The target is the ArnR1-like winged helix-turn-helix domain-containing protein.

Target sequence: MSRSNRGKYQSIEKILYLANQDKMLNVSVRESEGTDLNNRVNLLLDSNCLEFVKNNGEDKFYKTTKKGKVKLLKMQIKVRKEMGKPTDIHEFELEELLES

Starting minibinder: SLTEKKAELLLKYLEADPEDFSEVLSEYAKGEISRDEADSYLEDIVSLYPKDKWGQAILEFFDKRIENGEYEFSPEELLEFVKKKLNQ

The predicted pose of the binder on its target:
């Protein structure tokens, strides 16, 4: 994947990755409305891949759900396979997650 | 924590990805990209790793390398750093 394309555009994979971190995904209350980021967050909320956690007055915070973690691993596997890179660990993690 | 089996598999990942990391470090060292751009590109690479804690450890390794002006590394050095961070 080209760095220029990725730096211009927030992907579903990146949103799920960031929201899966302990610090969660933070989205500015003021600057996010009507953006591609906000639209993608709403799609992921509607599909239960993200959940809203809190609003501290400046930012909304979201975390990746179990369903979202499954989607993230599948997207990571797809991208890495397209690049000819290993996915063994991803596949183990996905199997464990689906069995839990 | 990072089991020995997962460490062996992670080394395979790091051996497959080293050119991606080295390209970012080289571009930063040459002044072709800003520090913020380098950090963003490194995060893009690690966002495809299966565990956020692994990605965080990898980013910390490269943060220290950039701060110290040390742009050469081996996959083994990186793995050892990650093992140390995850076993804390």
């Amino acid at each position: 994947m080209s760095r220029s394309n990725r730096g211009k555009y927030q992907s579903i994979e990146k949103i799920l990755y960031l929201a899966n971190q302990d610090k969660m995904l933070n989205v500015s209350v003021r600057e996010s409305e009507g953006t591609d980021l906000n639209n993608r967050v709403n799609l992921l909320l509607d599909s239960n891949c993200l959940e809203f956690v809190k609003n501290n007055g400046e930012d909304k915070f979201y975390k990746t759900t179990k369903k979202g973690k499954v989607k993230l691993l599948k997207m990571q596997i797809k991208v890495r396979k397209e690049m000819g890179k290993p996915t063994d660990i991803h596949e183990f993690e996905l199997e464990e997650l689906l069995e839990s | 924590s990072l089991t020995e089996k997962k460490a062996e598999l992670l080394l395979k990942y790091l051996e497959a990805d080293p050119e991606d990391f080295s390209e970012v470090l080289s571009e930063y060292a040459k002044g072709e990209i800003s520090r913020d751009e380098a950090d963003s590109y490194l995060e893009d690479i690690v966002s495809l790793y299966p565990k956020d804690k692994w990605g965080q450890a990898i980013l910390e390794f490269f943060d220290k390398r950039i701060e110290n002006g040390e742009y050469e590394f081996s996959p083994e050095e990186l793995l050892e750093f990650v093992k140390k961070k995850l076993n804390q």

Nothing here is measured in a lab: every structure is computed, and each effect is judged from the predicted interface.

## Mutant 1: Glu27 and Tyr41

Valine in place of the binder's Glu27 (helix 1), with isoleucine in place of Tyr41 (helix 2), is predicted to be deleterious. Glu27 forms a salt bridge with the target's Arg3, and Tyr41 rests against the same arginine. Neither shorter, hydrophobic replacement keeps a lasting contact, so the starting design remains the best so far.

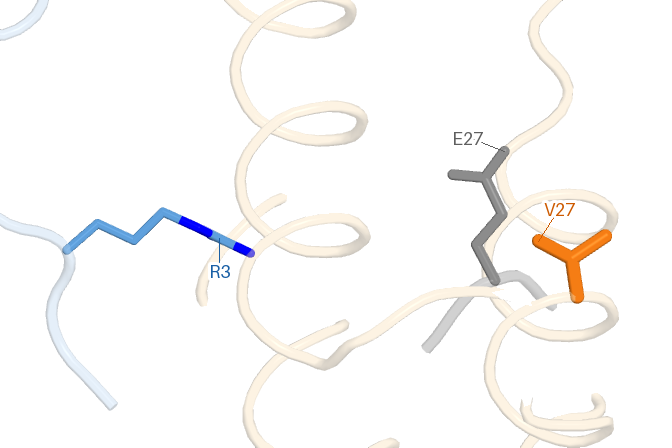
Valine in place of Glu27 near Arg3, with the old side chain gray, the new one orange and target residues blue. Here and below, any dashes link polar atoms that lie close in one sampled model; the text follows the consensus of the predictions, so the two can differ.

## Mutant 2: Leu48

The calculation disfavors asparagine in place of Leu48, in helix 2. Leucine nestles among the target's Glu13, Gln76, Val79 and Arg80. Asparagine keeps the backbone hydrogen bond to His90 and adds a hydrogen bond to Arg80, but leaves the other neighbors behind. The new polar bond apparently cannot repay the lost packing.

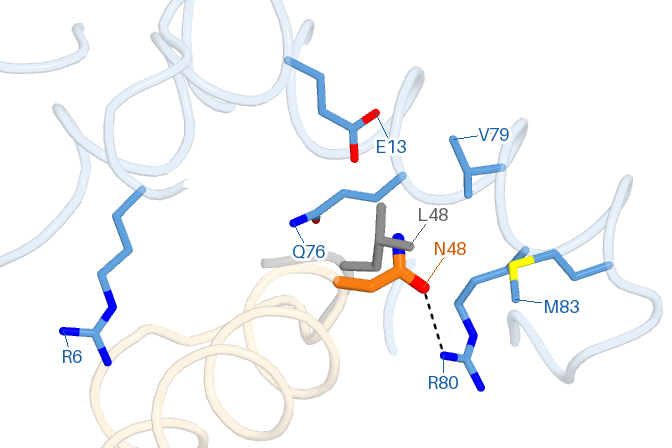
Asparagine in place of Leu48, with the target's Glu13, Gln76, Val79 and Arg80.

## Mutant 3: Leu10

With isoleucine in place of Leu10, in helix 1, the mutant is expected to be a weaker binder. Both side chains only graze the target's Ile89. Farther away, the binder's Asp52 loses touch with the target's Gln21, but the local contacts offer no clear explanation.

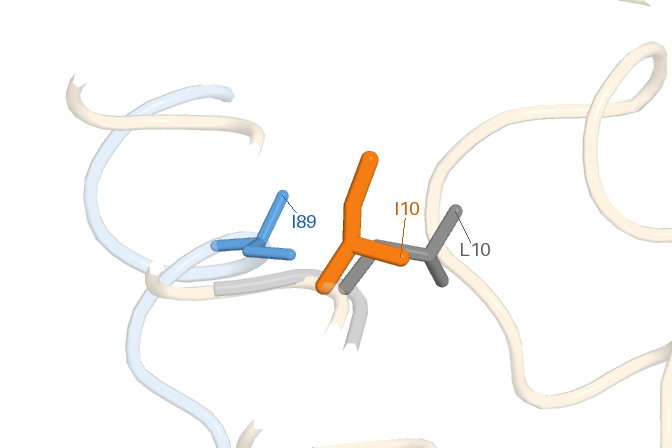
Isoleucine in place of Leu10, beside the target's Ile89.

## Mutant 4: Leu48 and Pro50

Tryptophan in place of Leu48, plus tyrosine in place of Pro50 in the following loop, is disfavored. Tryptophan trades most of leucine's neighbors for the target's Tyr17 and Leu72. Proline lies against the target's Ile89 and His90, whereas tyrosine just brushes Asn20. The binder settles differently, gaining some helix 1 packing but losing salt bridges to the target's Lys14, Arg80 and Glu93. The rings may be too bulky for the original fit.

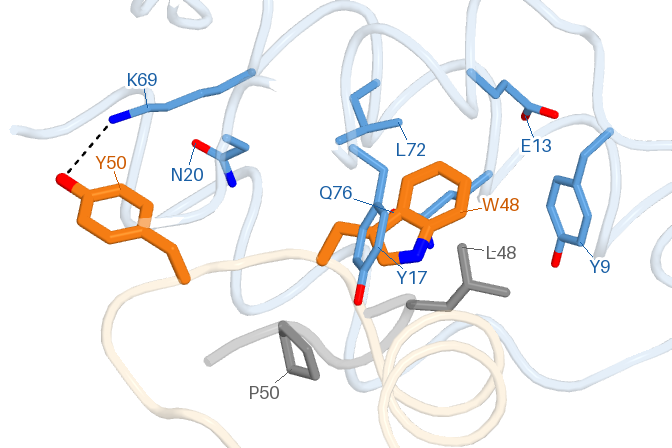
Tryptophan and tyrosine in place of Leu48 and Pro50, with the old binder laid onto the new pose, near the target's Tyr17, Asn20, Leu72 and Gln76.

## Mutant 5: Ala16 and Glu23

Two helix 1 replacements, glycine in place of Ala16 and alanine in place of Glu23, are predicted to be deleterious. Glycine lacks the methyl group that meets the target's Pro86, and it tends to loosen helices. Glu23's faint contact with the target's Arg3 disappears too, as does Glu27's salt bridge to that arginine. Either replacement could be responsible.

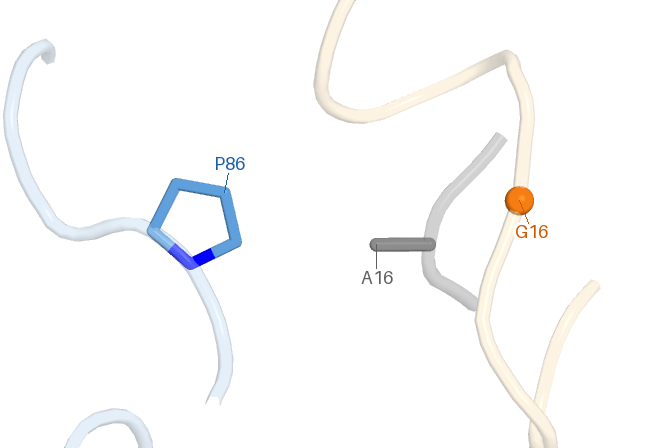
Glycine in place of Ala16, next to the target's Pro86.

## Mutant 6: Tyr41 and Leu48

The calculation strongly disfavors tryptophan in place of Tyr41 combined with phenylalanine in place of Leu48. Position 41 lets go of the target's Arg3, and so does Glu27. Phenylalanine still reaches the target's Glu13 and Val79 but misses Gln76 and Arg80, suggesting that a flat ring fits here less well than branched leucine.

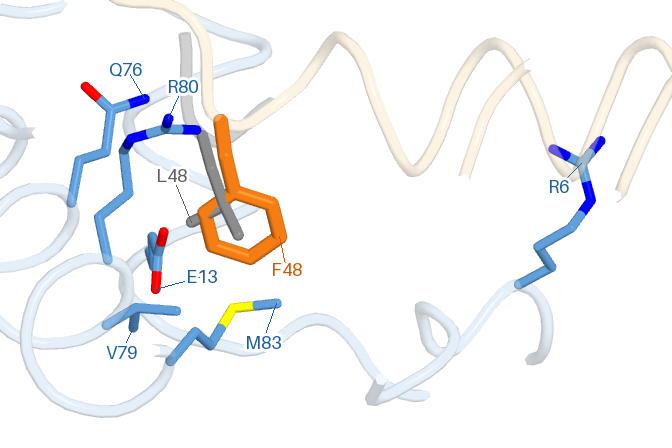
Phenylalanine in place of Leu48, among the target's Glu13, Gln76, Val79 and Arg80.

## Mutant 7: Asp20

Phenylalanine in place of Asp20, in helix 1, is expected to make a much weaker binder. Aspartate pairs with the target's Lys85, which an uncharged ring cannot do in the same way. The mutant has no reliable predicted placement, hinting that this site needs charge or cannot take the bulk.

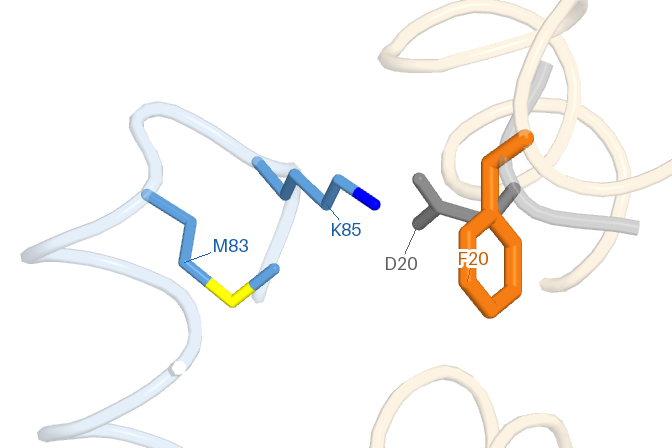
Phenylalanine in place of Asp20, laid onto the earlier pose near the target's Met83 and Lys85.

## Mutant 8: Leu9 and Leu10

Isoleucine in place of Leu9 and valine in place of Leu10 are together predicted to be highly deleterious. Leu9 touches the target's Ile89 and Phe92, while isoleucine exchanges Phe92 for Asp88. Position 10 stays marginal. These modest changes hardly explain so large a drop, though adjacent beta-branched residues may strain helix 1.

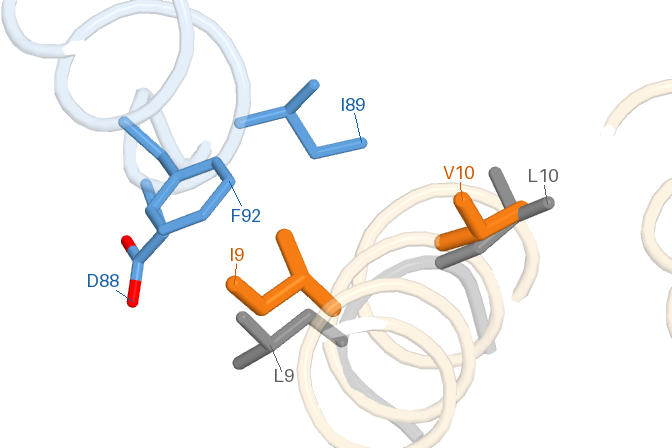
Isoleucine and valine in place of Leu9 and Leu10, with the target's Asp88, Ile89 and Phe92.

## Mutant 9: Tyr41 and Ser47

Glutamine in place of Tyr41, with glycine in place of Ser47, both in helix 2, is heavily disfavored. Serine hydrogen-bonds to the target's Glu13 and sits against Lys14 and Tyr17; glycine retains only the backbone bond to Gln76. Glutamine finds no stable partner, and salt bridges to the target's Arg3 and Lys14 vanish.

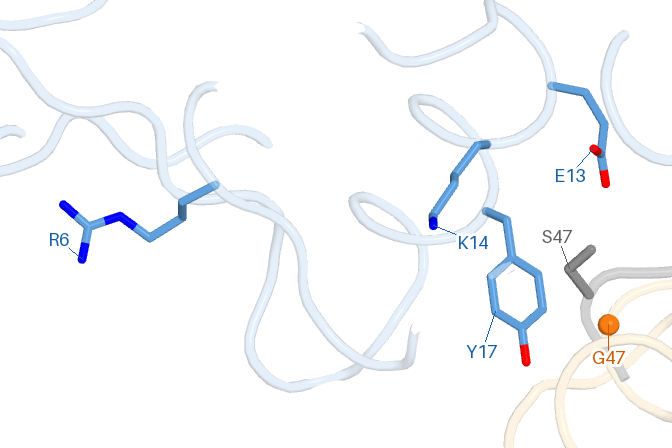
Glycine in place of Ser47, facing the target's Glu13, Lys14 and Tyr17.

## Mutant 10: Val24 and Leu48

A far weaker binder is expected with glutamate in place of Val24 (helix 1) and phenylalanine in place of Leu48. Valine only skims the target's Arg3, whereas leucine is closely surrounded by target residues. Disturbing leucine's fit is a plausible cause, but the predicted complex is too uncertain to show new contacts.

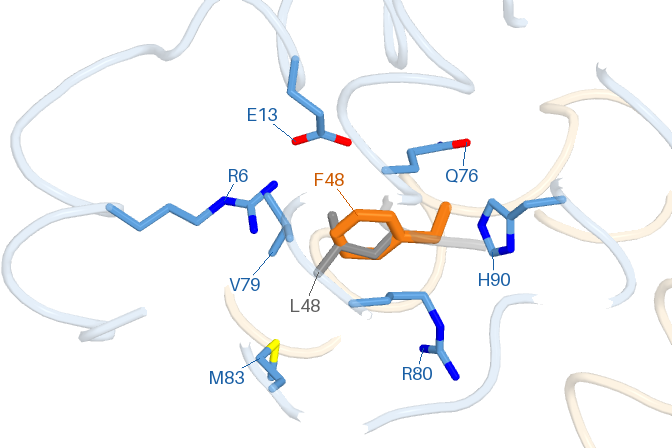
Phenylalanine in place of Leu48, laid onto the earlier pose with the target's Glu13, Gln76, Val79 and Arg80.

## Mutant 11: Asp52

Threonine in place of Asp52, in helix 3, is predicted to be beneficial. Aspartate touches the target's Gln21 but puts a negative charge near Asp22. Neutral threonine keeps Gln21 and also meets Tyr17 and Asn20, so it probably both relieves repulsion and improves packing. This becomes the best design so far, and the next mutant builds on it.

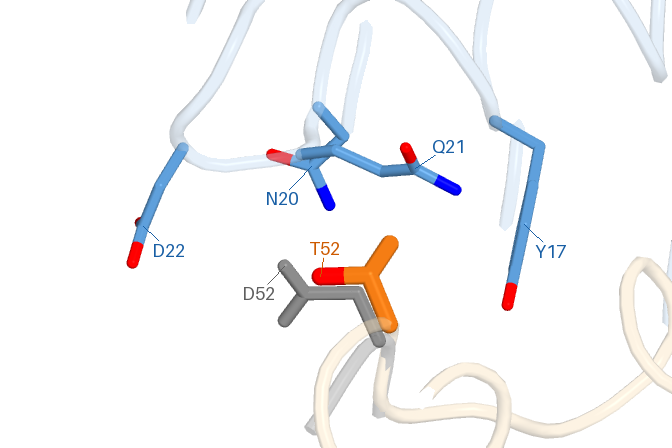
Threonine in place of Asp52, with the target's Tyr17, Asn20, Gln21 and Asp22.

## Mutant 12: Ser47 and Thr52

Glycine in place of both Ser47 and Thr52 is strongly disfavored. Both side chains touch the target's Tyr17, and serine also bonds to Glu13. Removing them presumably strips this patch and makes the backbone more flexible. No dependable binding arrangement emerges.

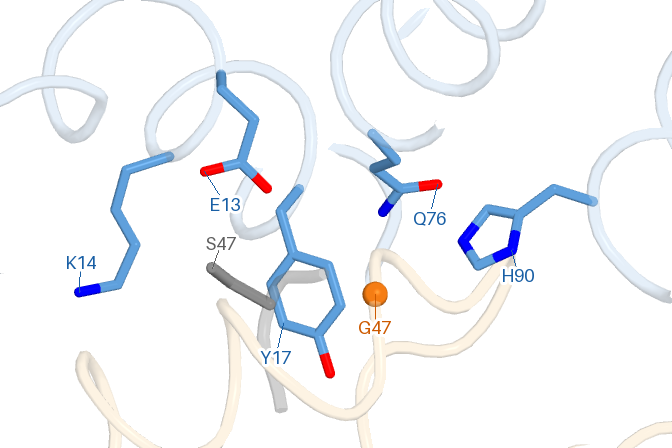
Glycine in place of Ser47, laid onto the earlier pose near the target's Glu13, Lys14 and Tyr17.

## Mutant 13: Glu23

Lysine in place of Glu23 is predicted to be very deleterious. In the best design so far, this glutamate forms a salt bridge with the target's Arg6. Lysine holds no contact, likely because the nearby arginines repel it. The binder moves, breaking Glu27's bridge to the target's Arg3 and Tyr13's bond to the backbone of the target's His90.

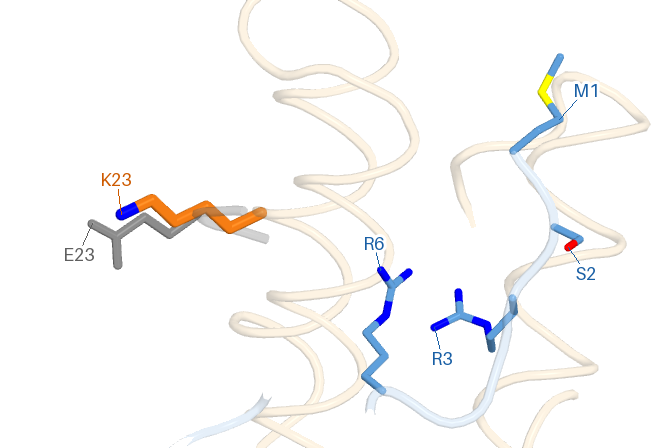
Lysine in place of Glu23, near the target's Met1, Ser2, Arg3 and Arg6.

## Mutant 14: Lys12

The calculation weighs heavily against valine in place of Lys12, in helix 1. In the best design so far, lysine lies along the target's Pro86 and pairs with Asp88. Valine has neither the reach nor the charge, which may be why the mutant cannot be placed with confidence.

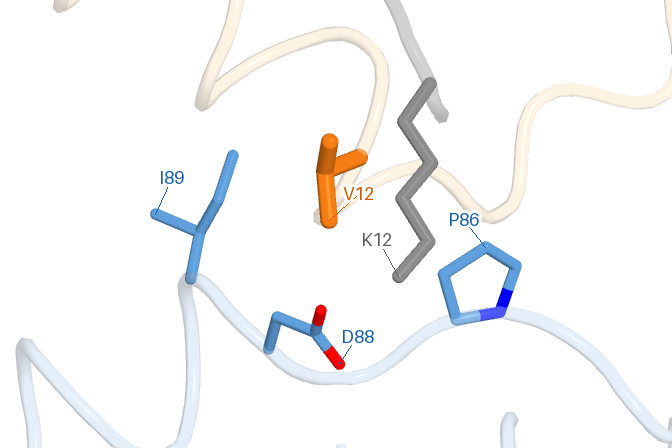
Valine in place of Lys12, laid onto the earlier pose by the target's Pro86, Asp88 and Ile89.

## Mutant 15: Asp44 and Ile45

Alanine in place of Asp44 and lysine in place of Ile45, in helix 2, are expected to weaken binding greatly. Alanine cannot keep aspartate's salt bridge with the target's Lys14. Ile45 has no persistent target contact, but lysine there could disturb the binder's own packing or add unwelcome positive charge. The resulting complex is too uncertain to tell.

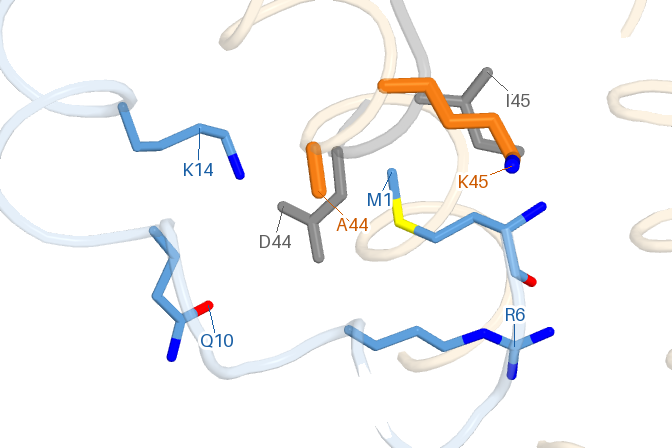
Alanine and lysine in place of Asp44 and Ile45, laid onto the earlier pose near the target's Met1, Arg6 and Lys14.

## Mutant 16: Ser47 and Trp54

Glycine in place of Ser47, now with tyrosine in place of Trp54 (helix 3), is predicted to be severely deleterious. Glycine removes the hydroxyl that bonds to the target's Glu13, while tyrosine shrinks the ring resting on Ile89. With no trustworthy model of the complex, their shares remain unclear.

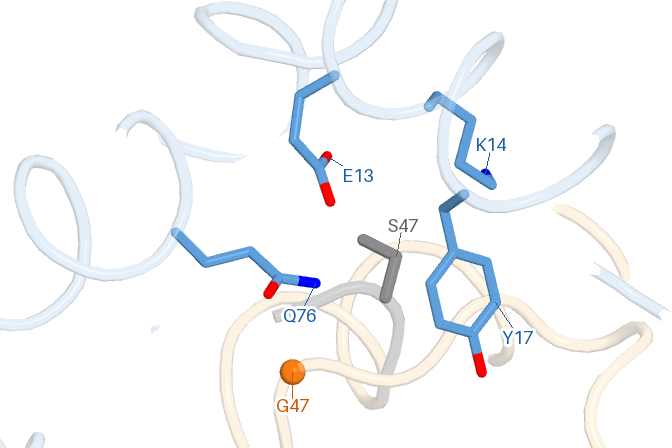
Glycine in place of Ser47, laid onto the earlier pose with the target's Glu13, Lys14, Tyr17 and Gln76.

## Mutant 17: Lys6 and Gln56

Glutamate in place of both Lys6 (helix 1) and Gln56 (helix 3) is favored by the calculation. Position 6 swaps a salt bridge with the target's Glu93 for a like-charge encounter. Position 56 still only grazes the target's Tyr17 and Gln21, and now Asp22. These contacts do not explain the gain, and neither replacement can be credited alone. Both join Thr52 in the best design so far.

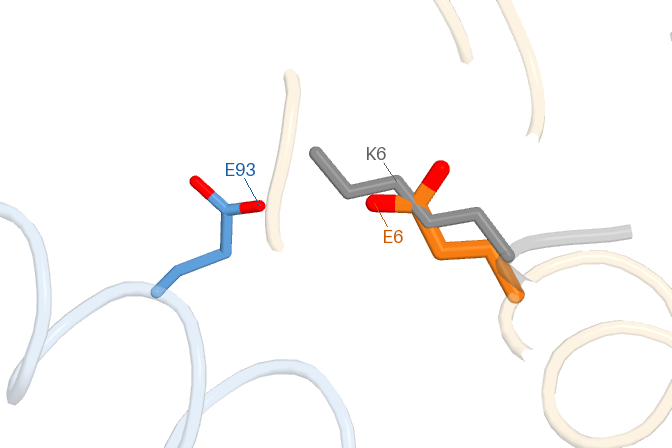
Glutamate in place of Lys6, near the target's Glu93.

## Mutant 18: Ser47 and Trp54 again

On this new background, glycine in place of Ser47 with tyrosine in place of Trp54 is disfavored. Tyrosine keeps tryptophan's contact with the target's Ile89, but glycine gives up Glu13, Lys14 and Tyr17. Salt bridges to the target's Arg3 and Arg6 also go, although the binder's Lys12 gains one to Asp88. Losing serine's contacts probably contributes.

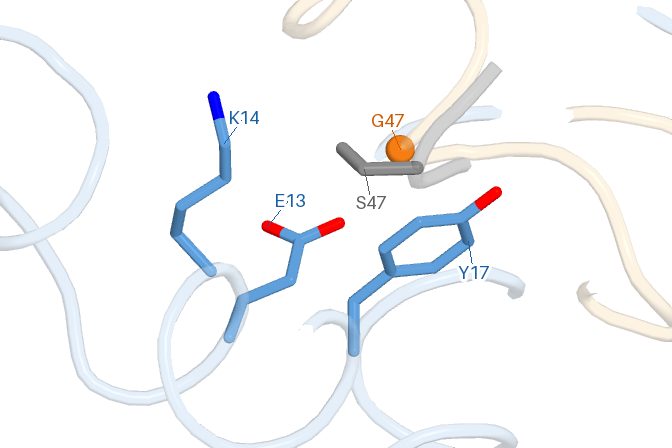
Glycine in place of Ser47, opposite the target's Glu13, Lys14 and Tyr17.

## Mutant 19: Pro50

With arginine in place of Pro50, a much weaker binder is expected. Compact, rigid proline fits against the target's Ile89 and His90 and may also set the loop's shape. A long, charged side chain plausibly disrupts both roles, and the prediction finds no convincing way to dock it.

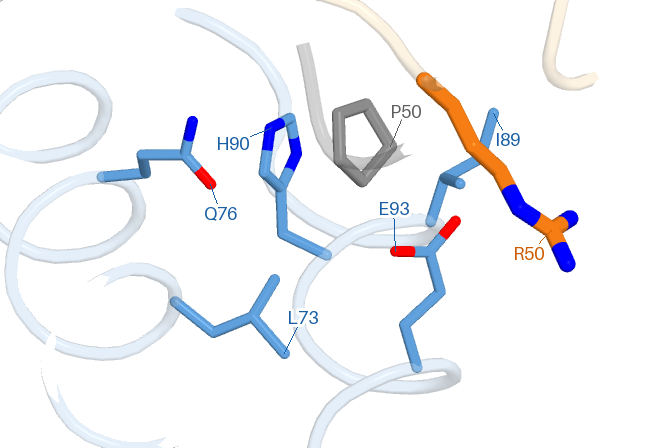
Arginine in place of Pro50, laid onto the earlier pose near the target's Gln76, Ile89, His90 and Glu93.

## What this target wants

The best design overall is mutant 17, carrying Glu6, Thr52 and Glu56. Its interface is confidently modelled, and the calculation favors it far above the start.

Final sequence: SLTEKEAELLLKYLEADPEDFSEVLSEYAKGEISRDEADSYLEDIVSLYPKTKWGEAILEFFDKRIENGEYEFSPEELLEFVKKKLNQ

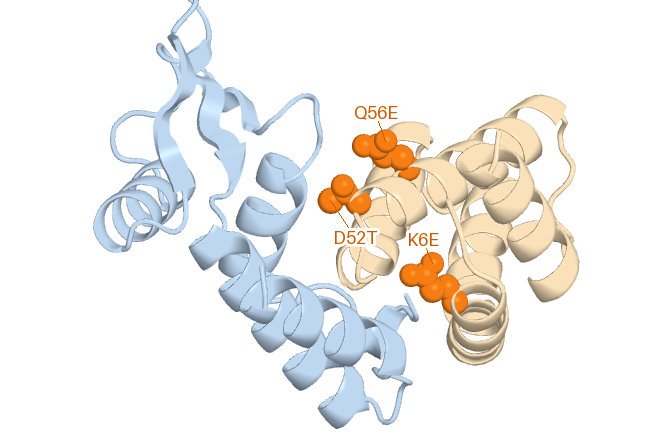
The whole final complex, with the target pale blue, the binder pale orange and side chains that differ from the start as orange spheres.

The predictions favor a close-fitting center. The binder's Leu48 sits among the target's Tyr9, Glu13, Gln76, Val79 and Arg80, while Leu9, Pro50 and Trp54 gather around the target's Ile89. The binder's Tyr13, never replaced, contacts and hydrogen-bonds to the target's stretch from Pro86 to His90. Small side chains with some polarity suit the patch around the target's Tyr17: serine at binder position 47 and neutral threonine at 52.

Around this center, the predictions favor acids facing the target's basic residues: Asp17 and Asp20 toward Lys85, Glu23 and Glu27 toward the N-terminal arginines, and Glu43 and Asp44 toward Lys14. They also favor keeping Lys12, although its bridge to the target's Asp88 comes and goes.

The calculation argues against asparagine at binder position 48, arginine at 50, phenylalanine at 20, lysine at 23, isoleucine at 10 and aspartate at 52. Aromatic rings at 48, glycine at 47 and losing Tyr41 also look unfavorable, though each appears only alongside another replacement.